# Binding around a phenylalanine: questions on a methyltransferase site

What should a small protein place against a phenylalanine on a strand, with greasy residues on one side and arginines on the other? That ring is the landmark of this site on the target, the tRNA (cytosine(48)-C(5))-methyltransferase from Methanocella, an enzyme that methylates a cytosine in tRNA. The binder is a 76-residue miniprotein.

Target sequence: MRALAKKYGYDEYMVARFAQFVPDLEKFLASMELPPSVYIRVNTIKIPQNALVKRLTDKGFTLRPSDLPDCLEVTAEPYSIGASAEHLLGYFYVQDKSSMVPPLALAPGPGDTVIDMAASPGGKTTHLAQLMNNEGLIVAIEKEPARMPGLRSNLGRCGVRNVTLFNMDALEIARLGTKADKILLDAPCTGEGVIARDRSRKTSRDVGDIAYCAGLQHELIDAACSALKPGGTLVYSTCSFAPEEDEAIVDYAVRKHGMKVEPIPYGSPALTAFGKVQFRPEVANARRMFPHVHGTTGFFVARLRYV

Starting binder: MVEYKDLLDKEFAKELAEKLATGEMSVIEGVKAIRKKYGGDFILMTVKIKSSSNKLEIIIFNDDNKVVLYVEKPKK

Predicted starting complex, target first:
Amino acid sequence: MRALAKKYGYDEYMVARFAQFVPDLEKFLASMELPPSVYIRVNTIKIPQNALVKRLTDKGFTLRPSDLPDCLEVTAEPYSIGASAEHLLGYFYVQDKSSMVPPLALAPGPGDTVIDMAASPGGKTTHLAQLMNNEGLIVAIEKEPARMPGLRSNLGRCGVRNVTLFNMDALEIARLGTKADKILLDAPCTGEGVIARDRSRKTSRDVGDIAYCAGLQHELIDAACSALKPGGTLVYSTCSFAPEEDEAIVDYAVRKHGMKVEPIPYGSPALTAFGKVQFRPEVANARRMFPHVHGTTGFFVARLRYV
Amino acid sequence: MVEYKDLLDKEFAKELAEKLATGEMSVIEGVKAIRKKYGGDFILMTVKIKSSSNKLEIIIFNDDNKVVLYVEKPKK
């Protein structure tokens, strides 16, 4: 533990925690030293994939299909793909591959009312609208006024027409007075899964930060479950490796709210235990994504159904 | 750039505010009603909810224009 923490520049306690549940620990730590791959999501509201690929390859970009729908890896860039005319036209969204899983797992349809409890900067929000064919209603929540212009800009750029933005605290969604068919909770978290993008996270988090985020995540789950229709679906996701922010929150939703955890066809099974805590067996239906296993940033996703 | 200073018909806005105040209509139902009546004028609307001891304000933005709907809290 100590030698690996020193070698890679982590706090020792972080490596000791990873050792408890991460497969192939040194391979994991080494994978986070690599720059993340560049991914785009084809915006099928505006353009089919083959047309976008032709436009970008004619300009010198190299694109590789991936195992998720509408997902392309950018393997060669003559200039930043975000500076392309196609980006300005809203033909694609630049985002991590793992960030595409929660909207796919939620699987919203054109007839749904959907709540996106933490919408900024809009990657998952625009993806939800795409899956809904710009029909139905997305209630997109952002607490911070300073983040609203960026969120609006991304929605407009992508041609999204089925979103209403709410500048409010997601803990207060009961004030909306109606229940949703589908809820996405991409929760605020310690962000341990994005170390490859932000190396300060090797040493900027402690057990107190995990406990604080987990406390908020418990409250957000309570708000989400209270706002969900019977038979509705909640997807919970984080970019944290901490089981307290992941499996423990899902376990809480099962025990407190009677939610059912449904399987997702991507990622590794979630843990069944951590430390002295045994989780309900169905928590294993949630999924983890690891850089050295899945080639993504670190991510956690659970599909929960209100029965 | 075109400004929408009076985005909602005054009678519609008054009826909407009254239904929201009595609980006859939820905030989401109100949003759906606005979108149904005005369509494209409200493609990307922003809603802000302000609360005080005896009222809720629902502020709707469409670009630089805004509309305020008042929903008084029931005291009892």

The landmark is the target's Phe166. In the starting design, the binder's Val27, Ile28 and Val31 on helix 2 and Val47 on strand 1 all touch it. Nearby are the target's greasy Leu137, Val139 and Leu176, and its charged Arg152, Arg161 and Arg175.

All structures and all effects on binding given here are computed by a predictive model; none is a laboratory measurement. Each round tests one or more substitutions against the reference, meaning the best design so far.

## Helix 2 and the loop facing Arg152

Assuming a variant with R35Y, L44F and T46F were built, would it beat the reference at binding the target?

Probably not; it is predicted to fall short, and the reference stays. In the reference, Arg35 on helix 2 uses its side chain to hydrogen-bond the backbone of the target's Arg161 and Val163, and also Thr164. Leu44, in a loop, rests on Leu155 while its backbone hydrogen-bonds Arg152. Thr46, on strand 1, hydrogen-bonds Arg152 and touches Met148 and Leu165. The model can't place the three new side chains reliably, so their contacts are unknown. One plausible factor is that phenylalanine at 46 has no polar group to offer Arg152, but the three changes can't be separated.

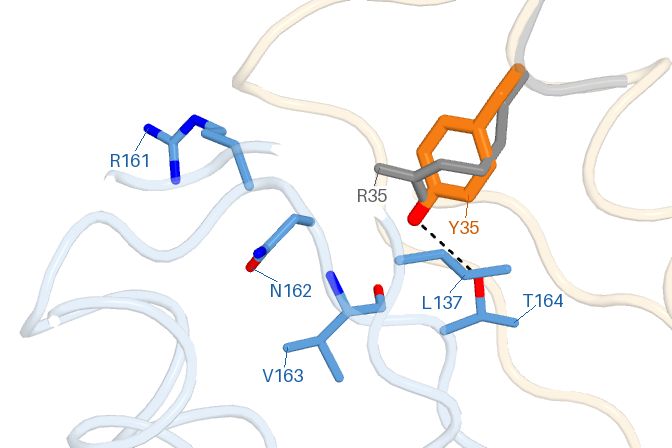
Close-up of R35Y, with the old side chain in gray, the new one in orange and the target's Leu137, Arg161, Asn162, Val163 and Thr164 in blue. Throughout, dashed lines are the polar contacts of just the one model drawn; the discussion ignores those that don't recur across predictions.

Does combining I28Q, L44P and D63V sacrifice binding strength?

Yes, a large amount of it, by prediction, so the reference stays. Ile28 sits on helix 2 against the target's Val139, Phe166, Leu176 and Thr178, and its backbone pairs with that of Leu176. Leu44 has the role described above, and Asp63, in another loop, forms a salt bridge with Arg152. Again the variant's pose is too uncertain to read. Glutamine's polar side chain probably suits the greasy surroundings of position 28 poorly, though the other two changes may share the blame.

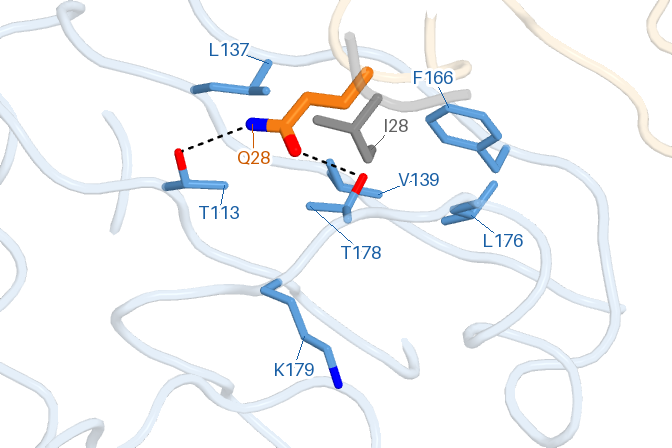
Close-up of I28Q, with the target's Thr113, Leu137, Val139, Phe166, Leu176, Thr178 and Lys179.

## Strand 1 and the loops around it

Would the I49L variant bind the target less well than the reference?

No, about as well, according to the model, and the reference is kept. Ile49 lies on strand 1, where it only grazes the target's Asn167, Met168 and Leu176. Leu49 settles against Arg175 instead, while neighboring Lys48 loses its contact with Asn167. Isoleucine and leucine are equally greasy and the same size, which may be why so little changes.

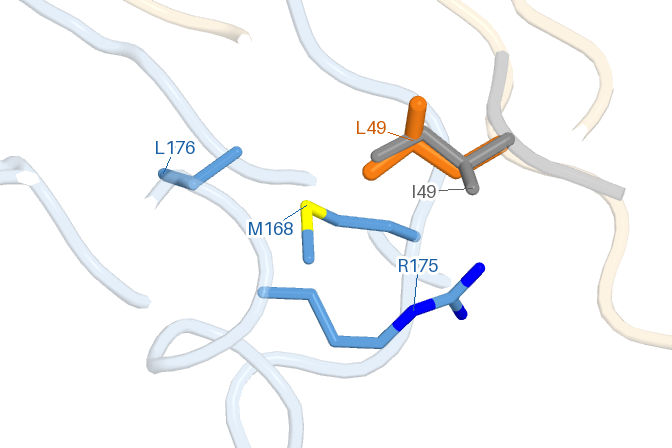
Close-up of I49L, with the target's Met168, Arg175 and Leu176.

Does a variant carrying L44R, K48P and L56F leave the binding affinity of the binder intact?

No, predicted affinity drops sharply, and the reference stands. Leu44 is the loop residue beside the target's Leu155 and Arg152. Lys48, on strand 1, lies against Asn167, and Leu56, on strand 2, has no steady contact with the target. No dependable placement emerges for the new residues. Arg44 would bring a positive charge close to the target's own Arg152, a likely source of repulsion, but the proline and phenylalanine arrive with it and could matter as much.

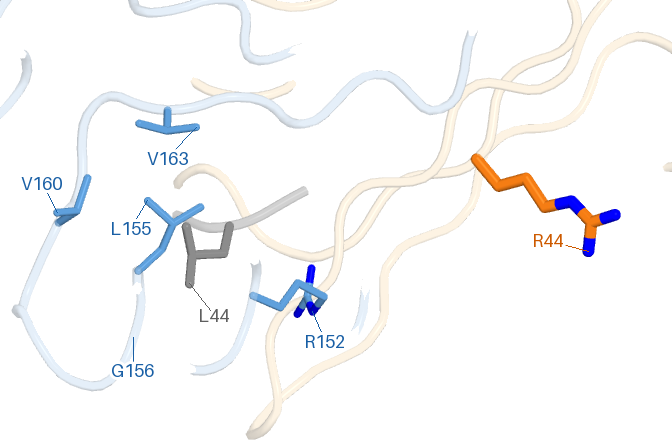
Close-up of L44R, laid onto the earlier design's pose, with the target's Arg152, Leu155, Gly156, Val160 and Val163.

Assuming a variant with S53K and D63N were built, would it beat the reference?

Most likely, yes: the model predicts a plain improvement, and this variant becomes the reference. The contacts don't explain why. Position 53, in a loop, has no steady contact as serine or as lysine. Asp63 gives up its salt bridge with the target's Arg152, and Asn63 finds no steady partner. Elsewhere, Arg35 gains contact with Leu137, while Thr46 loses Met148 and Lys48 loses Asn167. On paper that looks like a poor trade, so the salt bridge seems dispensable here.

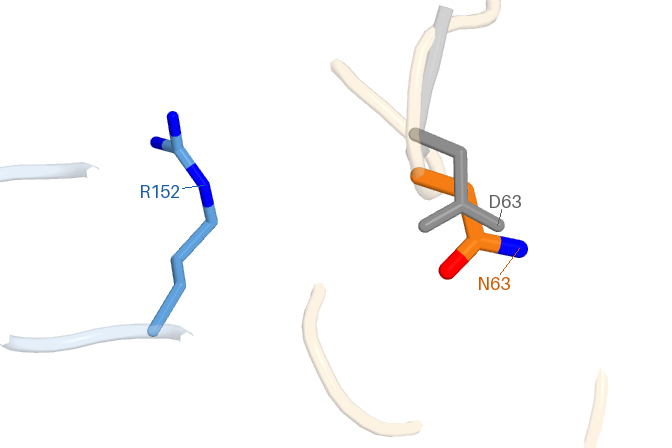
Close-up of D63N, with the target's Arg152.

Does I49V sacrifice binding strength?

No, predicted strength improves by a large margin, and I49V is carried forward in the new reference. In the previous one, Ile49 leans on the target's Phe166 and Arg175. Val49 instead touches Met168, and its backbone pairs with that of Asn167. Lys48 regains Asn167, although Lys75, near the end of the chain, now comes close to the like-charged Arg175. Valine is smaller than isoleucine or leucine, which perhaps lets the strand sit better against the target.

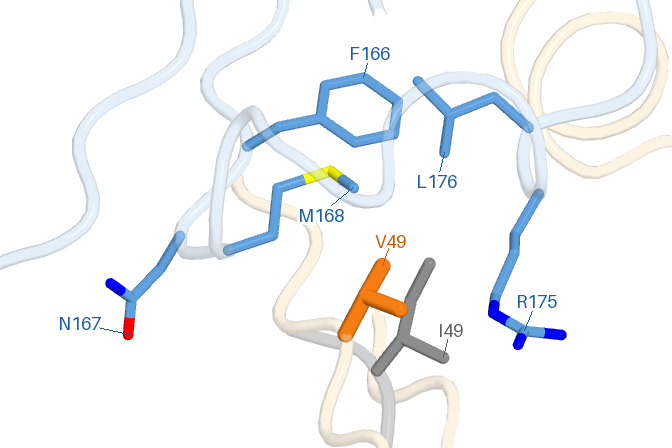
Close-up of I49V, with the target's Phe166, Asn167, Met168, Arg175 and Leu176.

## The start of helix 2 and the end of the chain

Would a variant with S26T, V27Y and I43E bind the target less well than the reference?

Yes, much less well, the model predicts, so the reference is unchanged. Ser26, in the loop before helix 2, touches the target's Gly177 and hydrogen-bonds Thr178; Thr26 keeps only the first. Tyr27 repeats Val27's contacts with Phe166 and Leu176, including the backbone hydrogen bond to Leu176. Glu43, in a loop, still touches Arg161 and adds a salt bridge to it. The losses lie elsewhere: Arg35 drops its bond to Thr164, and Val49 loses both Asn167 and Met168. Tyrosine's extra bulk may push the binder out of register, but this round can't isolate it.

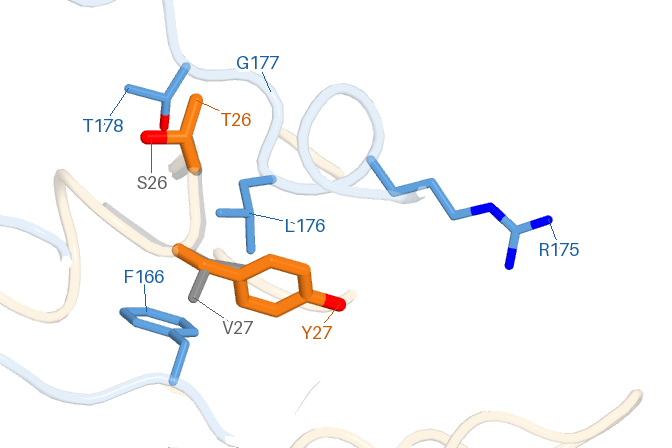
Close-up of V27Y and S26T, with the target's Phe166, Arg175, Leu176, Gly177 and Thr178.

Does a variant with S26T, G40P and K75L leave the binding affinity intact?

No, affinity is predicted to increase plainly, and the variant becomes the reference. This time Thr26 keeps both the contact with Gly177 and the hydrogen bond to Thr178. Position 40, in a loop, has no steady contact before or after. Lys75 lies against the target's Arg175 despite their like charges, whereas Leu75 only skims it. Val49 also gains Phe166, and Ser51, on strand 1, gains a hydrogen bond to Arg175. Relief of charge repulsion at Arg175 is a reasonable guess at part of the gain, with the three changes still entangled.

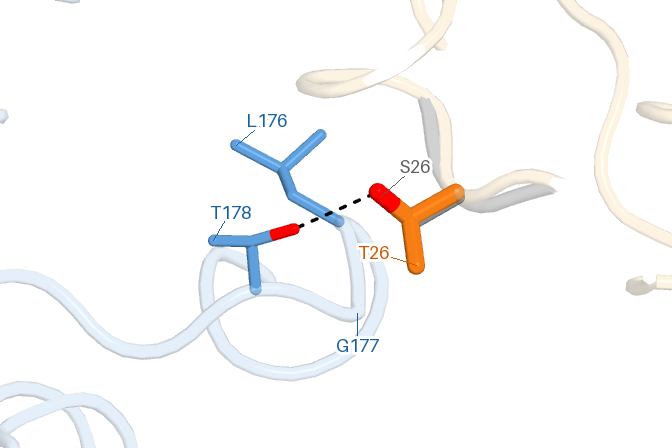
Close-up of S26T, with the target's Leu176, Gly177 and Thr178.

## Helix 2 against Val139, and the turn into strand 1

Assuming the I28K variant were built, would it beat the reference?

Probably not; it is expected to fall far short, and the reference holds. Ile28 now nestles against the target's Val139, Leu176 and Thr178. Lys28 has no trustworthy position in the model. Because this is a single substitution, the loss belongs to position 28, and the likely reason is a charge forced into greasy surroundings.

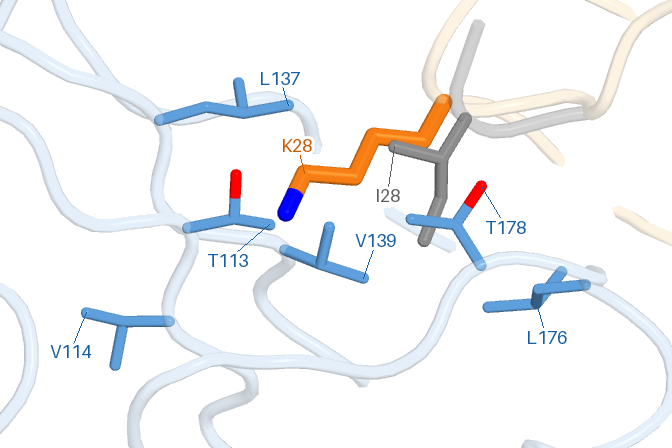
Close-up of I28K, laid onto the earlier design's pose, with the target's Thr113, Val114, Leu137, Val139, Leu176 and Thr178.

Does combining R35H, K48E and L75V sacrifice binding strength?

Yes, strength is predicted to fall, and the reference remains. Arg35 touches the target's Leu137 and Asn162, and hydrogen-bonds Thr164 and the backbone of Arg161 and Val163. His35 retains only the bond to Thr164. Glu48 merely grazes Asn167, where Lys48 had a firmer contact, while Val75 rests more firmly on Arg175 than Leu75 did. Val27 loses its backbone bond to Leu176. Histidine's shorter side chain probably can't reach all of arginine's partners, though the other changes may contribute.

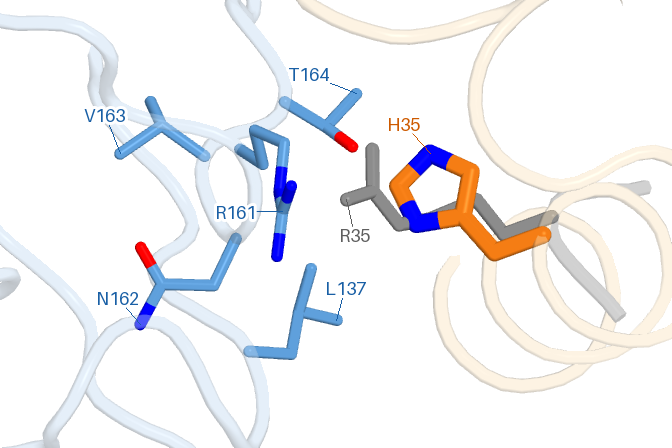
Close-up of R35H, with the target's Leu137, Arg161, Asn162, Val163 and Thr164.

Would the M45I variant bind the target less well than the reference?

Yes, less well, by prediction, and the reference stays. Met45 sits in the loop leading into strand 1, its backbone paired with that of the target's Leu165. Ile45 keeps that pairing and even adds contact with Thr164. However, Arg35 loses its hydrogen bonds to Thr164 and to the backbone of Val163. Isoleucine's different shape beside Thr164 may disturb the arginine, which would outweigh the local gain.

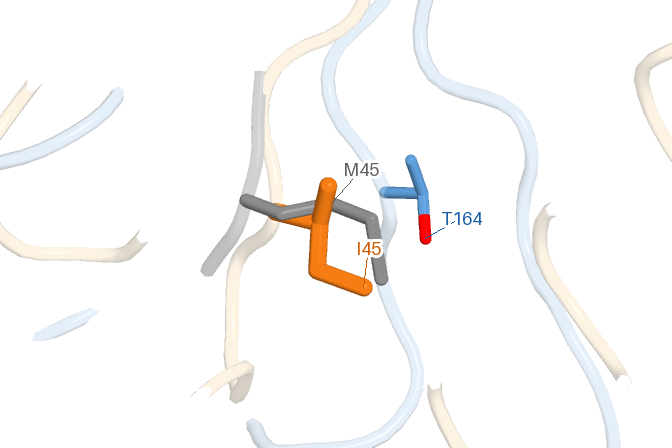
Close-up of M45I, with the target's Thr164.

Does I28R leave the binding affinity of the binder intact?

No, predicted affinity drops heavily, and the reference is kept. Ile28's contacts with the target's Val139, Leu176 and Thr178 are again at stake, and Arg28 can't be placed with any certainty. As with lysine, a positive charge is probably a poor match for this greasy patch.

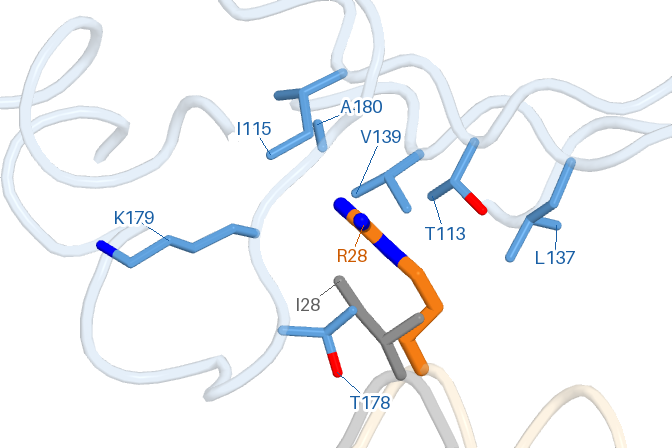
Close-up of I28R, laid onto the earlier design's pose, with the target's Thr113, Ile115, Leu137, Val139, Thr178, Lys179 and Ala180.

Assuming a variant with I28L, T46E and L56F were built, would it beat the reference?

Probably not; the model puts it far behind, and the reference stands. Leu28 keeps the target's Leu176 and Thr178 and gains a backbone bond to Leu176, but loses Val139. Glu46 swaps Thr46's hydrogen bond to Arg152 for a salt bridge, keeps Leu165 and adds Met148. Phe56 only brushes Arg175, which Leu56 met squarely. Meanwhile Val31, on helix 2, loses Leu137 and Phe166, and Arg35 loses Thr164. The helix contacts suffer, but nothing shows which substitution is responsible.

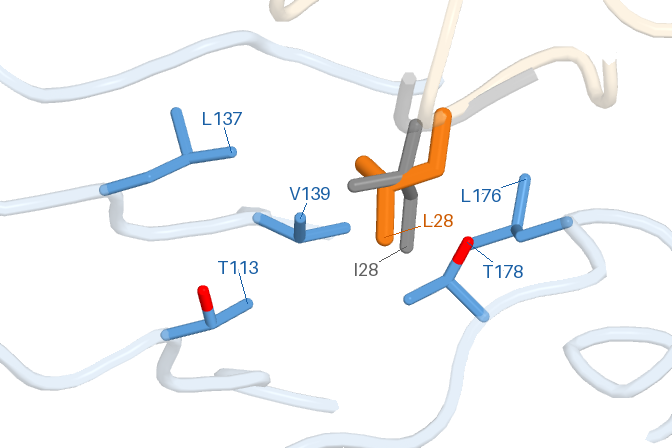
Close-up of I28L, with the target's Thr113, Leu137, Val139, Leu176 and Thr178.

Does I28S sacrifice binding strength?

Yes, a great deal of it, the model predicts, and the reference is not replaced. Ser28 touches and hydrogen-bonds the target's Thr178 but loses Val139 and Leu176. Around it, Thr26 loses its bond to Thr178, Val27 its backbone bond to Leu176, and Val31 its contact with Leu137. Serine is probably too small and too polar to replace isoleucine's greasy contacts.

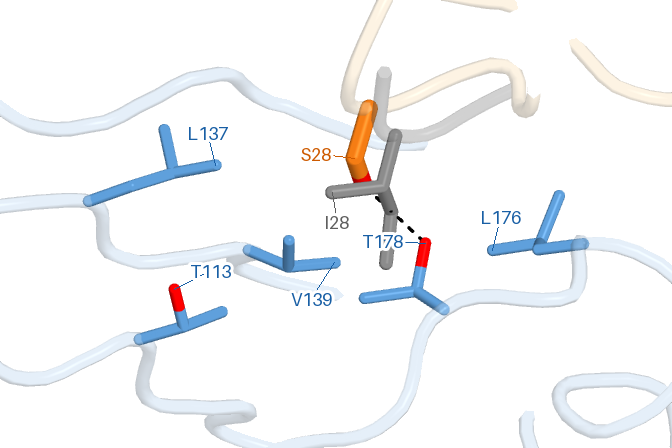
Close-up of I28S, with the target's Thr113, Leu137, Val139, Leu176 and Thr178.

## The whole interface

The best design overall is therefore the one carrying S26T, G40P, I49V, S53K, D63N and K75L, predicted to bind far better than the start.

Final binder: MVEYKDLLDKEFAKELAEKLATGEMTVIEGVKAIRKKYGPDFILMTVKVKSSKNKLEIIIFNNDNKVVLYVEKPLK

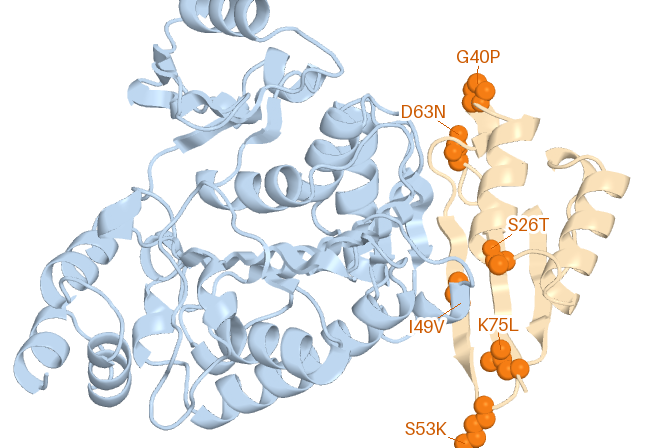
The whole final complex, with the target in pale blue, the binder in pale orange and the side chains that differ from the start as orange spheres.

What does this target want from a binder? The predictions favor a greasy helix 2 face, with Val27, Ile28 and Val31 against the target's Leu137, Val139, Phe166 and Leu176. Position 28 is the clearest case: lysine, arginine and serine each fail there alone, and glutamine fails in company. Leucine remains unresolved, since it was tried only alongside other changes.

Position 35 favors a long side chain that can hydrogen-bond, as arginine does with Thr164 and the backbone of Arg161 and Val163. Tyrosine and histidine both appear in weaker variants, though never alone. On strand 1, valine is favored at 49 over isoleucine, and leucine offers no gain over isoleucine. Methionine is favored over isoleucine at 45. Leu44 and Thr46 are best left in place for now, as every variant changing them is predicted to be weaker, always with other substitutions present.

Above all, avoid charged or small polar side chains at position 28. Be wary, with less certainty, of adding positive charge near Arg152 or Arg175. And don't assume that every salt bridge earns its place: the one from Asp63 is absent from the best design.